# Mutational analysis of a minibinder against a bacterial DUF4145 domain-containing protein

The target was a bacterial DUF4145 domain-containing protein, or possibly one domain of it.

Target sequence: MGNELKRDGIAEIISSYSCDACLRIIPIYWDIDGWTGQNVPVVNNPEMIMTVKEDFDFENVPDSIKSEIDEALDCLSVNAYHGFAALCRRSVQAICDNLGADGSTKVQNQITELLEMMGLDKEWEDMAKQIMLTGHDGAHPQLPEVNLKRASVLISLLQDLTYQLYTRPGKIKEAAKLRKEAIQKGK

Starting binder: DDRPRILRVEVEEVGNRQVVTTFFEYQGHTWGLAQMFNKRTGRLVRLVLKLIESDADVDRLDSLIFQ

A model of the two together, with the target as the first chain:
Amino acid sequence: MGNELKRDGIAEIISSYSCDACLRIIPIYWDIDGWTGQNVPVVNNPEMIMTVKEDFDFENVPDSIKSEIDEALDCLSVNAYHGFAALCRRSVQAICDNLGADGSTKVQNQITELLEMMGLDKEWEDMAKQIMLTGHDGAHPQLPEVNLKRASVLISLLQDLTYQLYTRPGKIKEAAKLRKEAIQKGK
Amino acid sequence: DDRPRILRVEVEEVGNRQVVTTFFEYQGHTWGLAQMFNKRTGRLVRLVLKLIESDADVDRLDSLIFQ
Repeated sequence: MGNELKRDGIAEIISSYSCDACLRIIPIYWDIDGWTGQNVPVVNNPEMIMTVKEDFDFENVPDSIKSEIDEALDCLSVNAYHGFAALCRRSVQAICDNLGADGSTKVQNQITELLEMMGLDKEWEDMAKQIMLTGHDGAHPQLPEVNLKRASVLISLLQDLTYQLYTRPGKIKEAAKLRKEAIQKGK
Repeated sequence: DDRPRILRVEVEEVGNRQVVTTFFEYQGHTWGLAQMFNKRTGRLVRLVLKLIESDADVDRLDSLIFQ
């Protein structure tokens, strides 16, 4: 006797999702493998969690910096927010080294040195300092915790920082190159 | 009819993330689907699907998506 309850609609429901807040249709396809038999699901209060590693624009970012940030993203993907913050701080230190800040033992001094050496604006300095402060908090259990909200802001600051220092200059250089090529072709 | 019935949709922003939570009824069961998106890229970064039998299950869903 094959009396089976079919719950295939769960997978179909996921595939038909829409987002009211952003007015987007987000087609998501999902297979739920929690069934006790073919087409007969038996799940007592089921739950499913999926986390996706955050995207980051590494264009023209040096490989040594990319490696530090990529490790931080691995921590973020598993909700290891204190580790994530510490690695973001470590990434700022690696950036300072890459850009030729001297051997000061205080990274705040390195950040200020880069501001002066490279003519960076105050906004860049403020972003770098917030990354350093958040990483400091994550390293000390008596300081405020790094939670989801703080971590989500922190990765945005790190992206802005690296975009300004590496990615944007690379895009500007590529644009100038392509314009030169277009002018020569027009001849 | 065997199509899911949307009961409500909630939207919440946390830092640079947006969470959309859809509660729906399907074949006699209530479900919660929470999806977290990166606001800059629009890409999905976390998803939780949970059977909802009580308010405790709603609390669990919130705990999982916001952990």

All structures and binding outcomes described here were computed, and none was measured.

(1) The first binder mutant was R40→P/V48→L. Loop residue R40 had grazed target Q159, and V48, on the fourth strand, had rested against target I49. The pair was notable for severely impairing predicted binding. No reliable pose emerged. Proline may have distorted the loop, or leucine may have fitted the strand less well than β-branched valine.

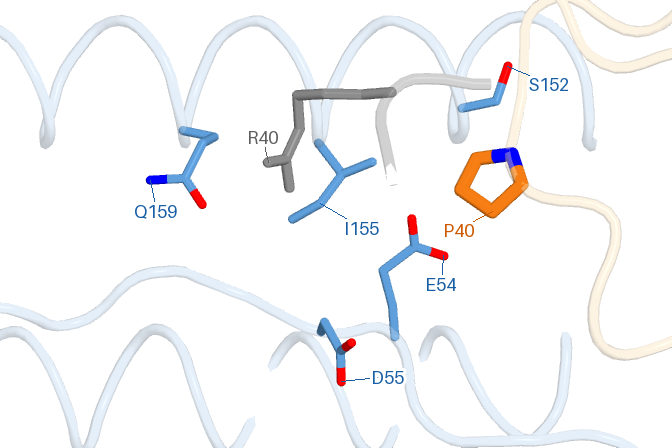
R40→P is overlaid on the earlier pose, with the old side chain gray, the new one orange and target residues, including I155 and Q159, blue. The close-ups each come from a single predicted structure, whose polar contacts are dashed; only those that persist from model to model count as bonds in the text.

(2) L47→F/K50→G altered the fourth strand, where L47 had paired with the backbone of target M50, and K50 had bonded to target N45 and E47. The computed effect on binding was strongly unfavorable. The binder could not be placed with confidence. Glycine necessarily removed the salt bridge to target E47 and may have loosened the strand, although the bulkier phenylalanine could also have contributed.

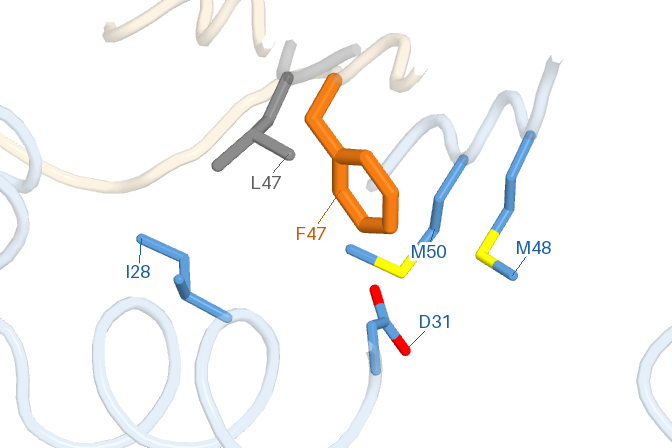
L47→F is shown with target I28, D31, M48 and M50.

(3) In V45→F/F66→W, the original valine had paired with target V52 and leaned on target E54, while F66 had scarcely reached target L148. This form was predicted to bind better than the incumbent, and replaced it. F45 kept valine's contacts, and W66 lay against target L148 and K149. The pose shifted, giving binder R17 a hydrogen bond to target S152 while binder N16 lost its own. The larger aromatics plausibly buried more surface, though neither was tested alone.

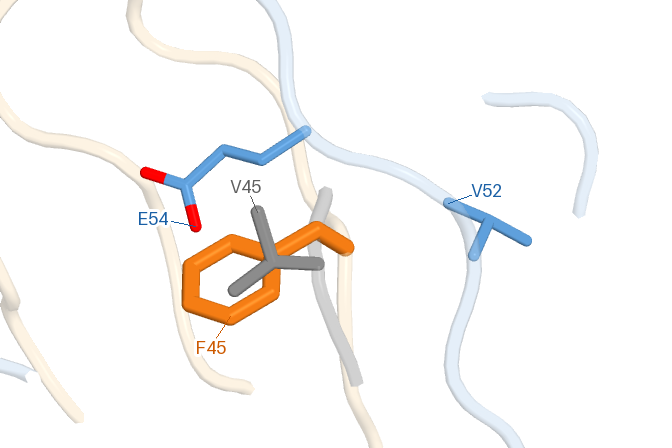
V45→F is shown with target V52 and E54.

(4) V14→E/D62→H changed a first-strand valine lying against target K149 and a helical aspartate with no persistent contact. Introducing them raised predicted binding, and both were retained. E14 still touched target K149 and formed a salt bridge with it, replacing one from binder E12. Binder F45 additionally met target T51, L76 and L148. Combining packing with complementary charge was a likely benefit, although H62, still without a partner, could not be discounted.

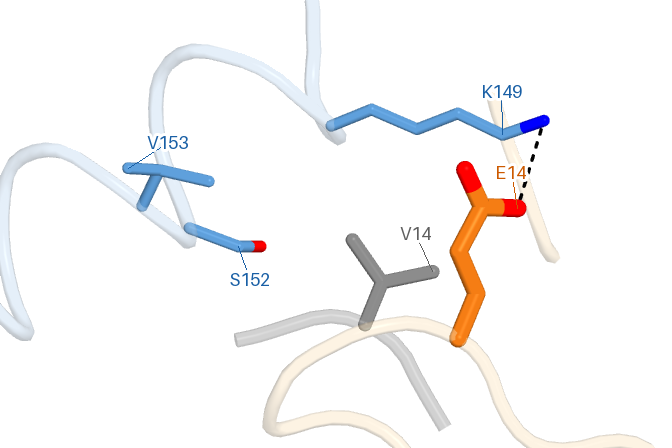
V14→E is shown with target K149, S152 and V153.

(5) V9→I/G15→A affected a first-strand residue and a loop residue, neither steadily touching the target. The pair was notable for improving predicted binding, and joined the incumbent. I9 made no lasting contact, but A15 settled against target K149. In the shifted pose, binder N16, R46 and W66 met target S156, I49 and L148, respectively. Alanine's methyl group may have added packing and stiffened the loop, though its effect was not isolated.

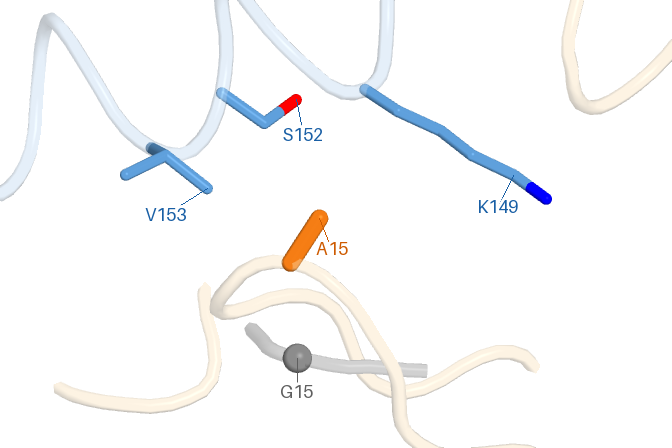
G15→A is shown with target K149, S152 and V153.

(6) R17→S/F45→W replaced a second-strand arginine bonded to target E54 and S152, and the phenylalanine nestled among target T51, E54, L76 and L148. The modelled effect on binding was highly unfavorable. No dependable complex was obtained. Serine could not reproduce the salt bridge to target E54, and tryptophan may have been too large for the site.

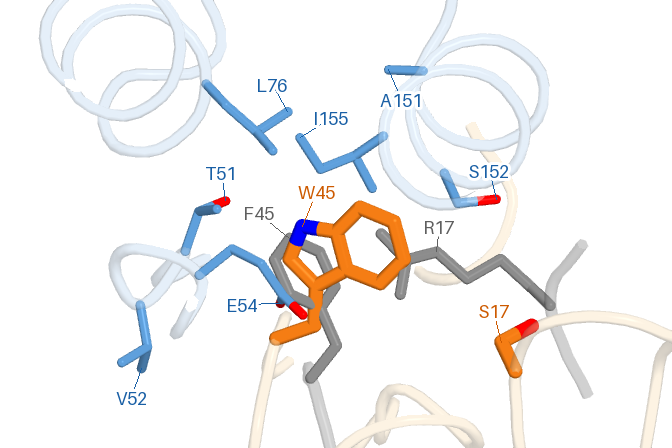
R17→S/F45→W is shown with target residues including T51, E54, L76 and S152.

(7) In A15→T/F24→L, the loop alanine had touched target K149, whereas second-strand F24 had no steady partner. This form performed worse than the incumbent in predicted binding. Neither new residue held a contact, and binder D57 lost its hydrogen bond to target N45. Branched threonine may have suited the loop poorly, or leucine may have disturbed the binder's own packing.

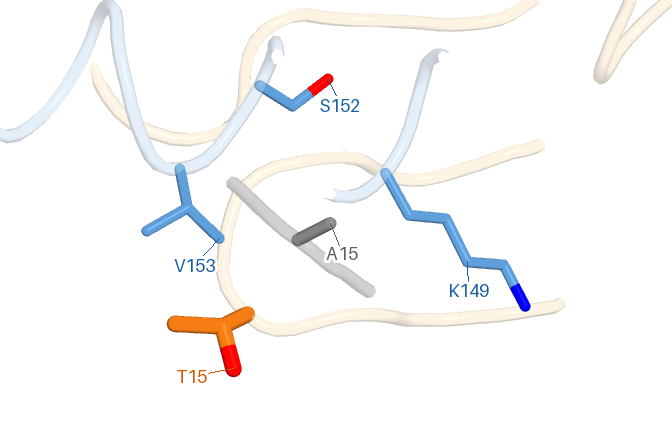
A15→T is shown with target K149, S152 and V153.

(8) R17→T/L49→Y removed the arginine bonded to target E54 and S152, together with a fourth-strand leucine that had paired with and packed against target M48. Introducing these mutations sharply lowered expected binding. The pose was unresolved. Loss of the positive charge was again a plausible cause, as was crowding by tyrosine.

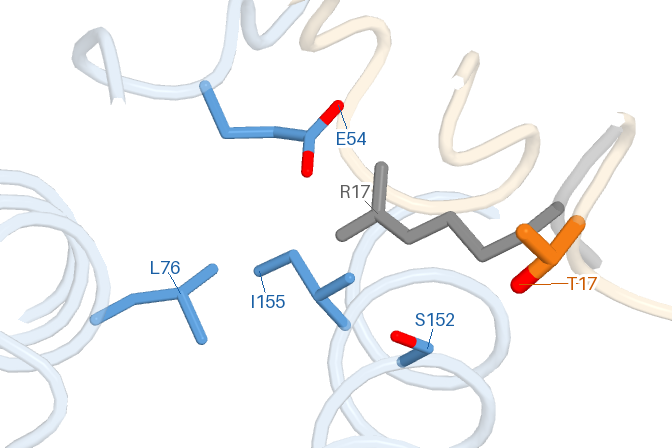
R17→T is overlaid on the earlier pose beside target E54, L76, S152 and I155.

(9) N16→S/N38→H exchanged two asparagines: N16, in a loop against target S156, and N38, hydrogen-bonded from the third strand to target E54. The mutant merited attention for greatly impairing predicted binding. S16 gained a hydrogen bond to target S156, but H38 only brushed target E54. The new bond apparently did not compensate, perhaps because histidine could not position a donor as the amide had.

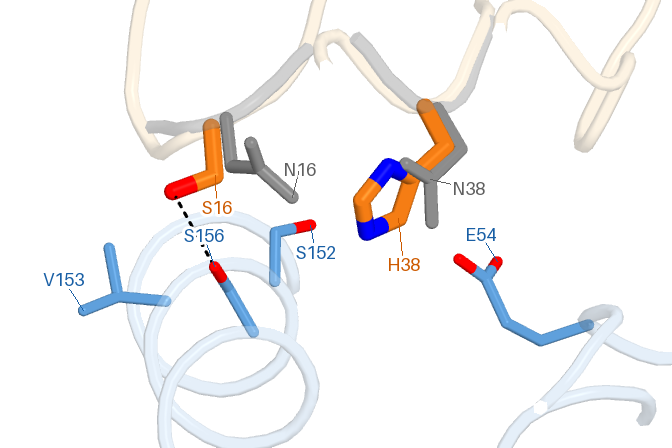
N16→S/N38→H is shown with target E54, S152, V153 and S156.

(10) D2→E/L44→S involved two loop residues, of which only L44 had reached the target, lightly, at M50 and V52. The predicted effect on binding was markedly unfavorable. E2 had no steady partner and S44 merely grazed target V52, while the pose moved and binder F45 lost target T51, L76 and L148. The hydrophobic leucine may therefore have helped to seat its aromatic neighbor.

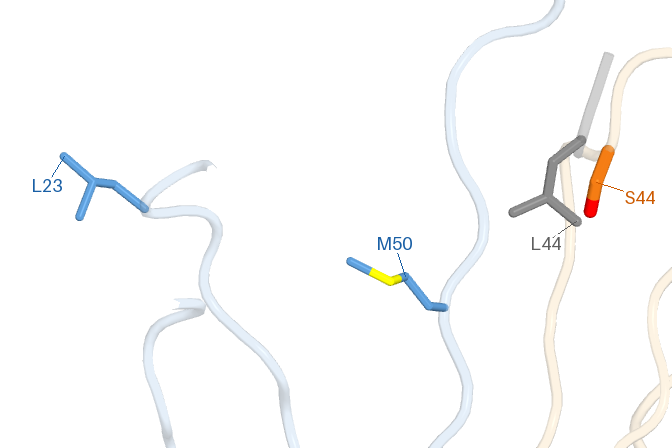
L44→S is shown with target L23 and M50.

(11) M36→G/V48→A shortened side chains on the third and fourth strands that had packed against target L148 and I49, respectively. This form was computed to bind far worse than the incumbent. G36 lost its contact, A48 only skimmed target M48 and I49, and binder F45 parted from target T51 and L76. Reduced hydrophobic burial was the likely explanation, possibly compounded by glycine destabilizing the sheet.

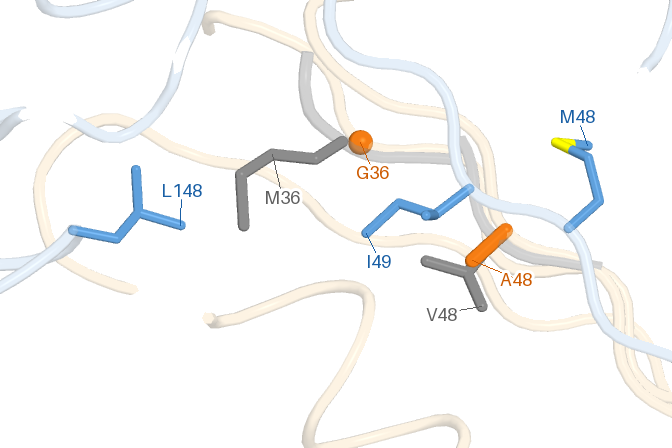
M36→G/V48→A is shown with target M48, I49 and L148.

(12) L44→N/K50→N replaced the leucine bordering target M50 and V52 and the lysine salt-bridged to target E47. Introducing the two asparagines drastically lowered predicted binding. No trustworthy pose remained. The result was consistent with a preference for hydrophobic character at binder position 44, positive charge at position 50, or both.

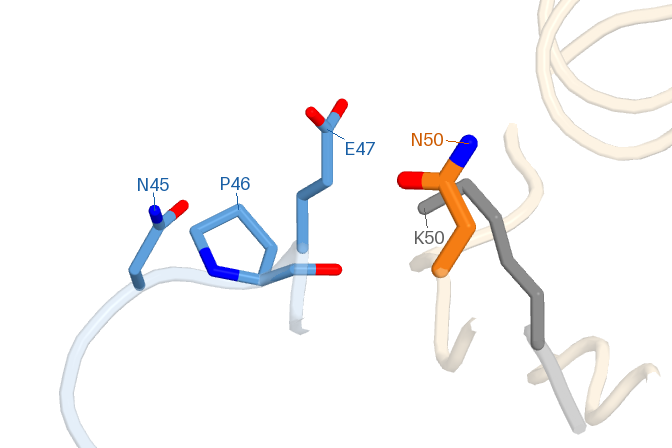
K50→N is shown with target N45, P46 and E47.

(13) R17→Y/L47→F placed aromatics where arginine had bonded to target E54 and S152 and leucine had lain against target M48 and M50. The pair was of interest because it severely impaired modelled binding. Y17 hydrogen-bonded to target E54 and touched target L148 and S152, while F47 kept leucine's contacts and added target C22 and I26. Binder W66 lost target L148. The extra packing apparently failed to offset the missing salt bridge, or itself strained the fit.

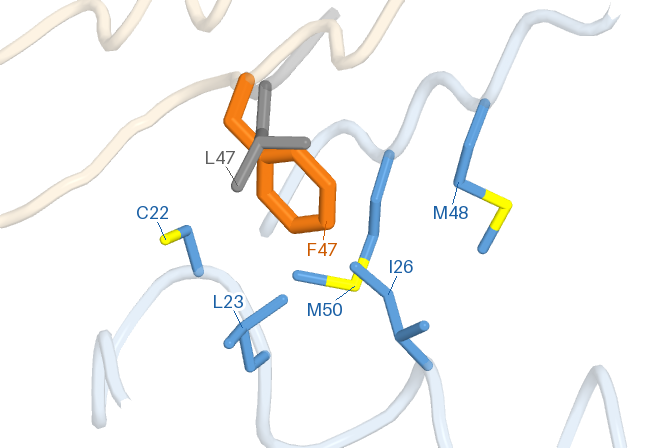
L47→F is shown with target C22, L23, I26, M48 and M50.

(14) F45→I/R46→F changed adjacent fourth-strand residues. F45 had sat among target T51, E54, L76 and L148, and R46 had hydrogen-bonded to target T51, N79 and Y81. The expected effect on binding was very unfavorable. The complex could not be modelled reliably. Phenylalanine could not supply arginine's hydrogen bonds, and isoleucine probably lacked the reach of the ring it replaced.

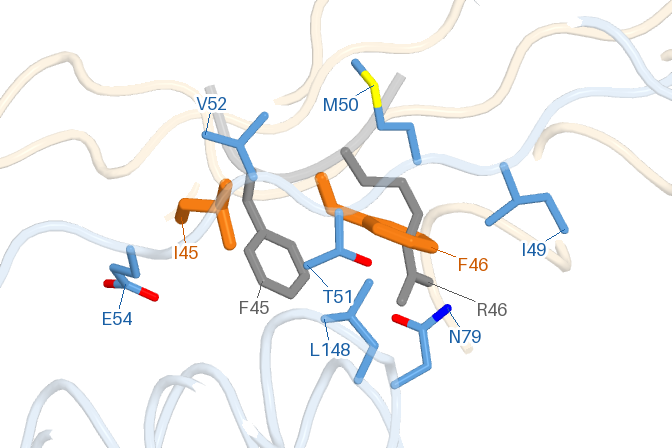
F45→I/R46→F is shown with target residues including I49, T51, E54, N79 and L148.

(15) In A15→D/R40→F, both in loops, alanine had touched target K149 and arginine had skirted target Q159, D160 and Y163. This form performed far worse than the incumbent in predicted binding. With no credible pose, contacts could not explain the result. Aspartate may have been repelled by binder E14, or arginine's charge may have mattered near target D160.

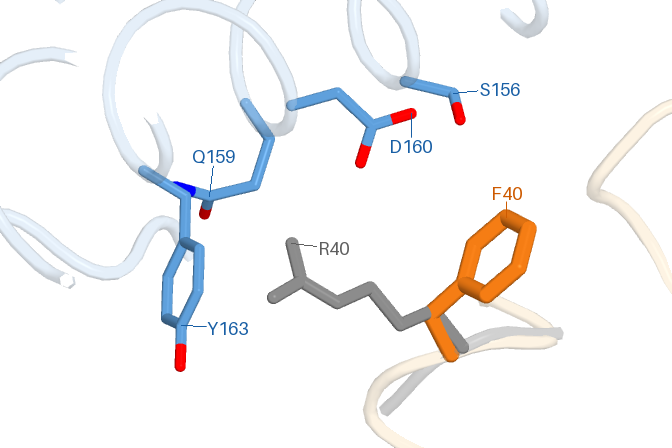
R40→F is overlaid on the earlier pose beside target S156, Q159, D160 and Y163.

(16) N16→L/F24→V replaced the loop asparagine against target S156 and a second-strand phenylalanine without steady target contact. Introducing them greatly lowered computed binding. The binder's placement was uncertain. The loop may have depended on asparagine's conformational preferences, or the fold on phenylalanine's bulk.

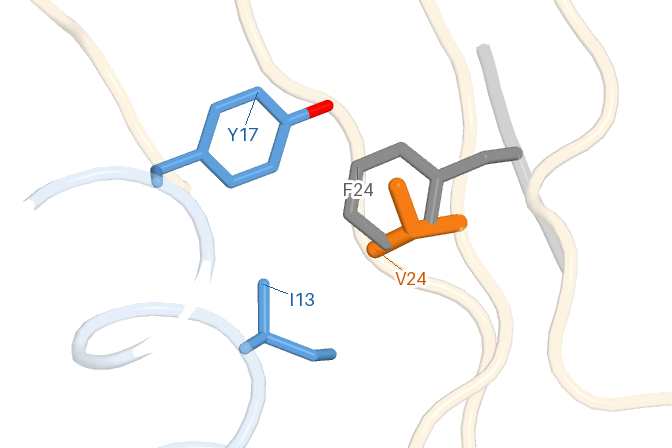
F24→V is overlaid on the earlier pose with target I13 and Y17.

The best design was the fifth mutant, which carried V9→I/V14→E/G15→A/V45→F/D62→H/F66→W. It was predicted to bind far better than the starting binder, through a confidently modelled interface.

Final binder: DDRPRILRIEVEEEANRQVVTTFFEYQGHTWGLAQMFNKRTGRLFRLVLKLIESDADVDRLHSLIWQ

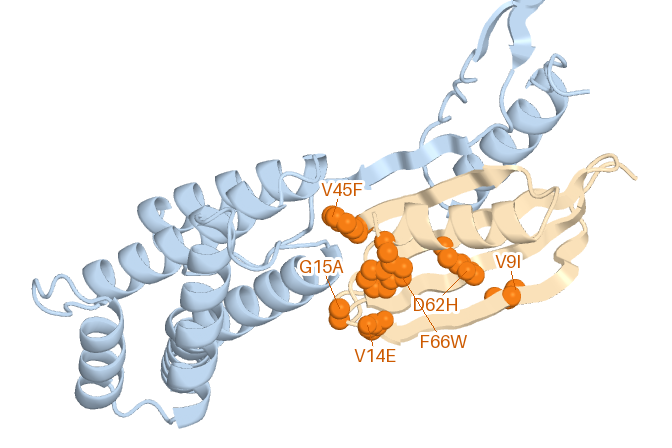
The final complex is shown with the target pale blue, the binder pale orange and side chains differing from the start as orange spheres.

Overall, the predictions favored a binder strand whose residues 45, 47, 49 and 51 paired with the backbone of target V52, M50, M48 and P46. They preferred phenylalanine at 45, reaching target L76 and L148, and medium-sized aliphatic side chains at 47 to 49. Binder M36 and W66 added hydrophobic cover over target L148. Around this center they favored complementary polar groups: binder E14, beside a small A15, for target K149; binder R17 and N38 for target E54; binder K50 and R60 for target E47; and binder R46 for target T51, N79 and Y81.

The predictions disfavored removing the binder's positive charges at 17, 40, 46 or 50, enlarging 47 to 49, trimming 24, 36 or 48, making 15 or 44 polar, and replacing N16, N38 or F45. Because every mutation was tested with a partner, these preferences at individual positions remained inferences.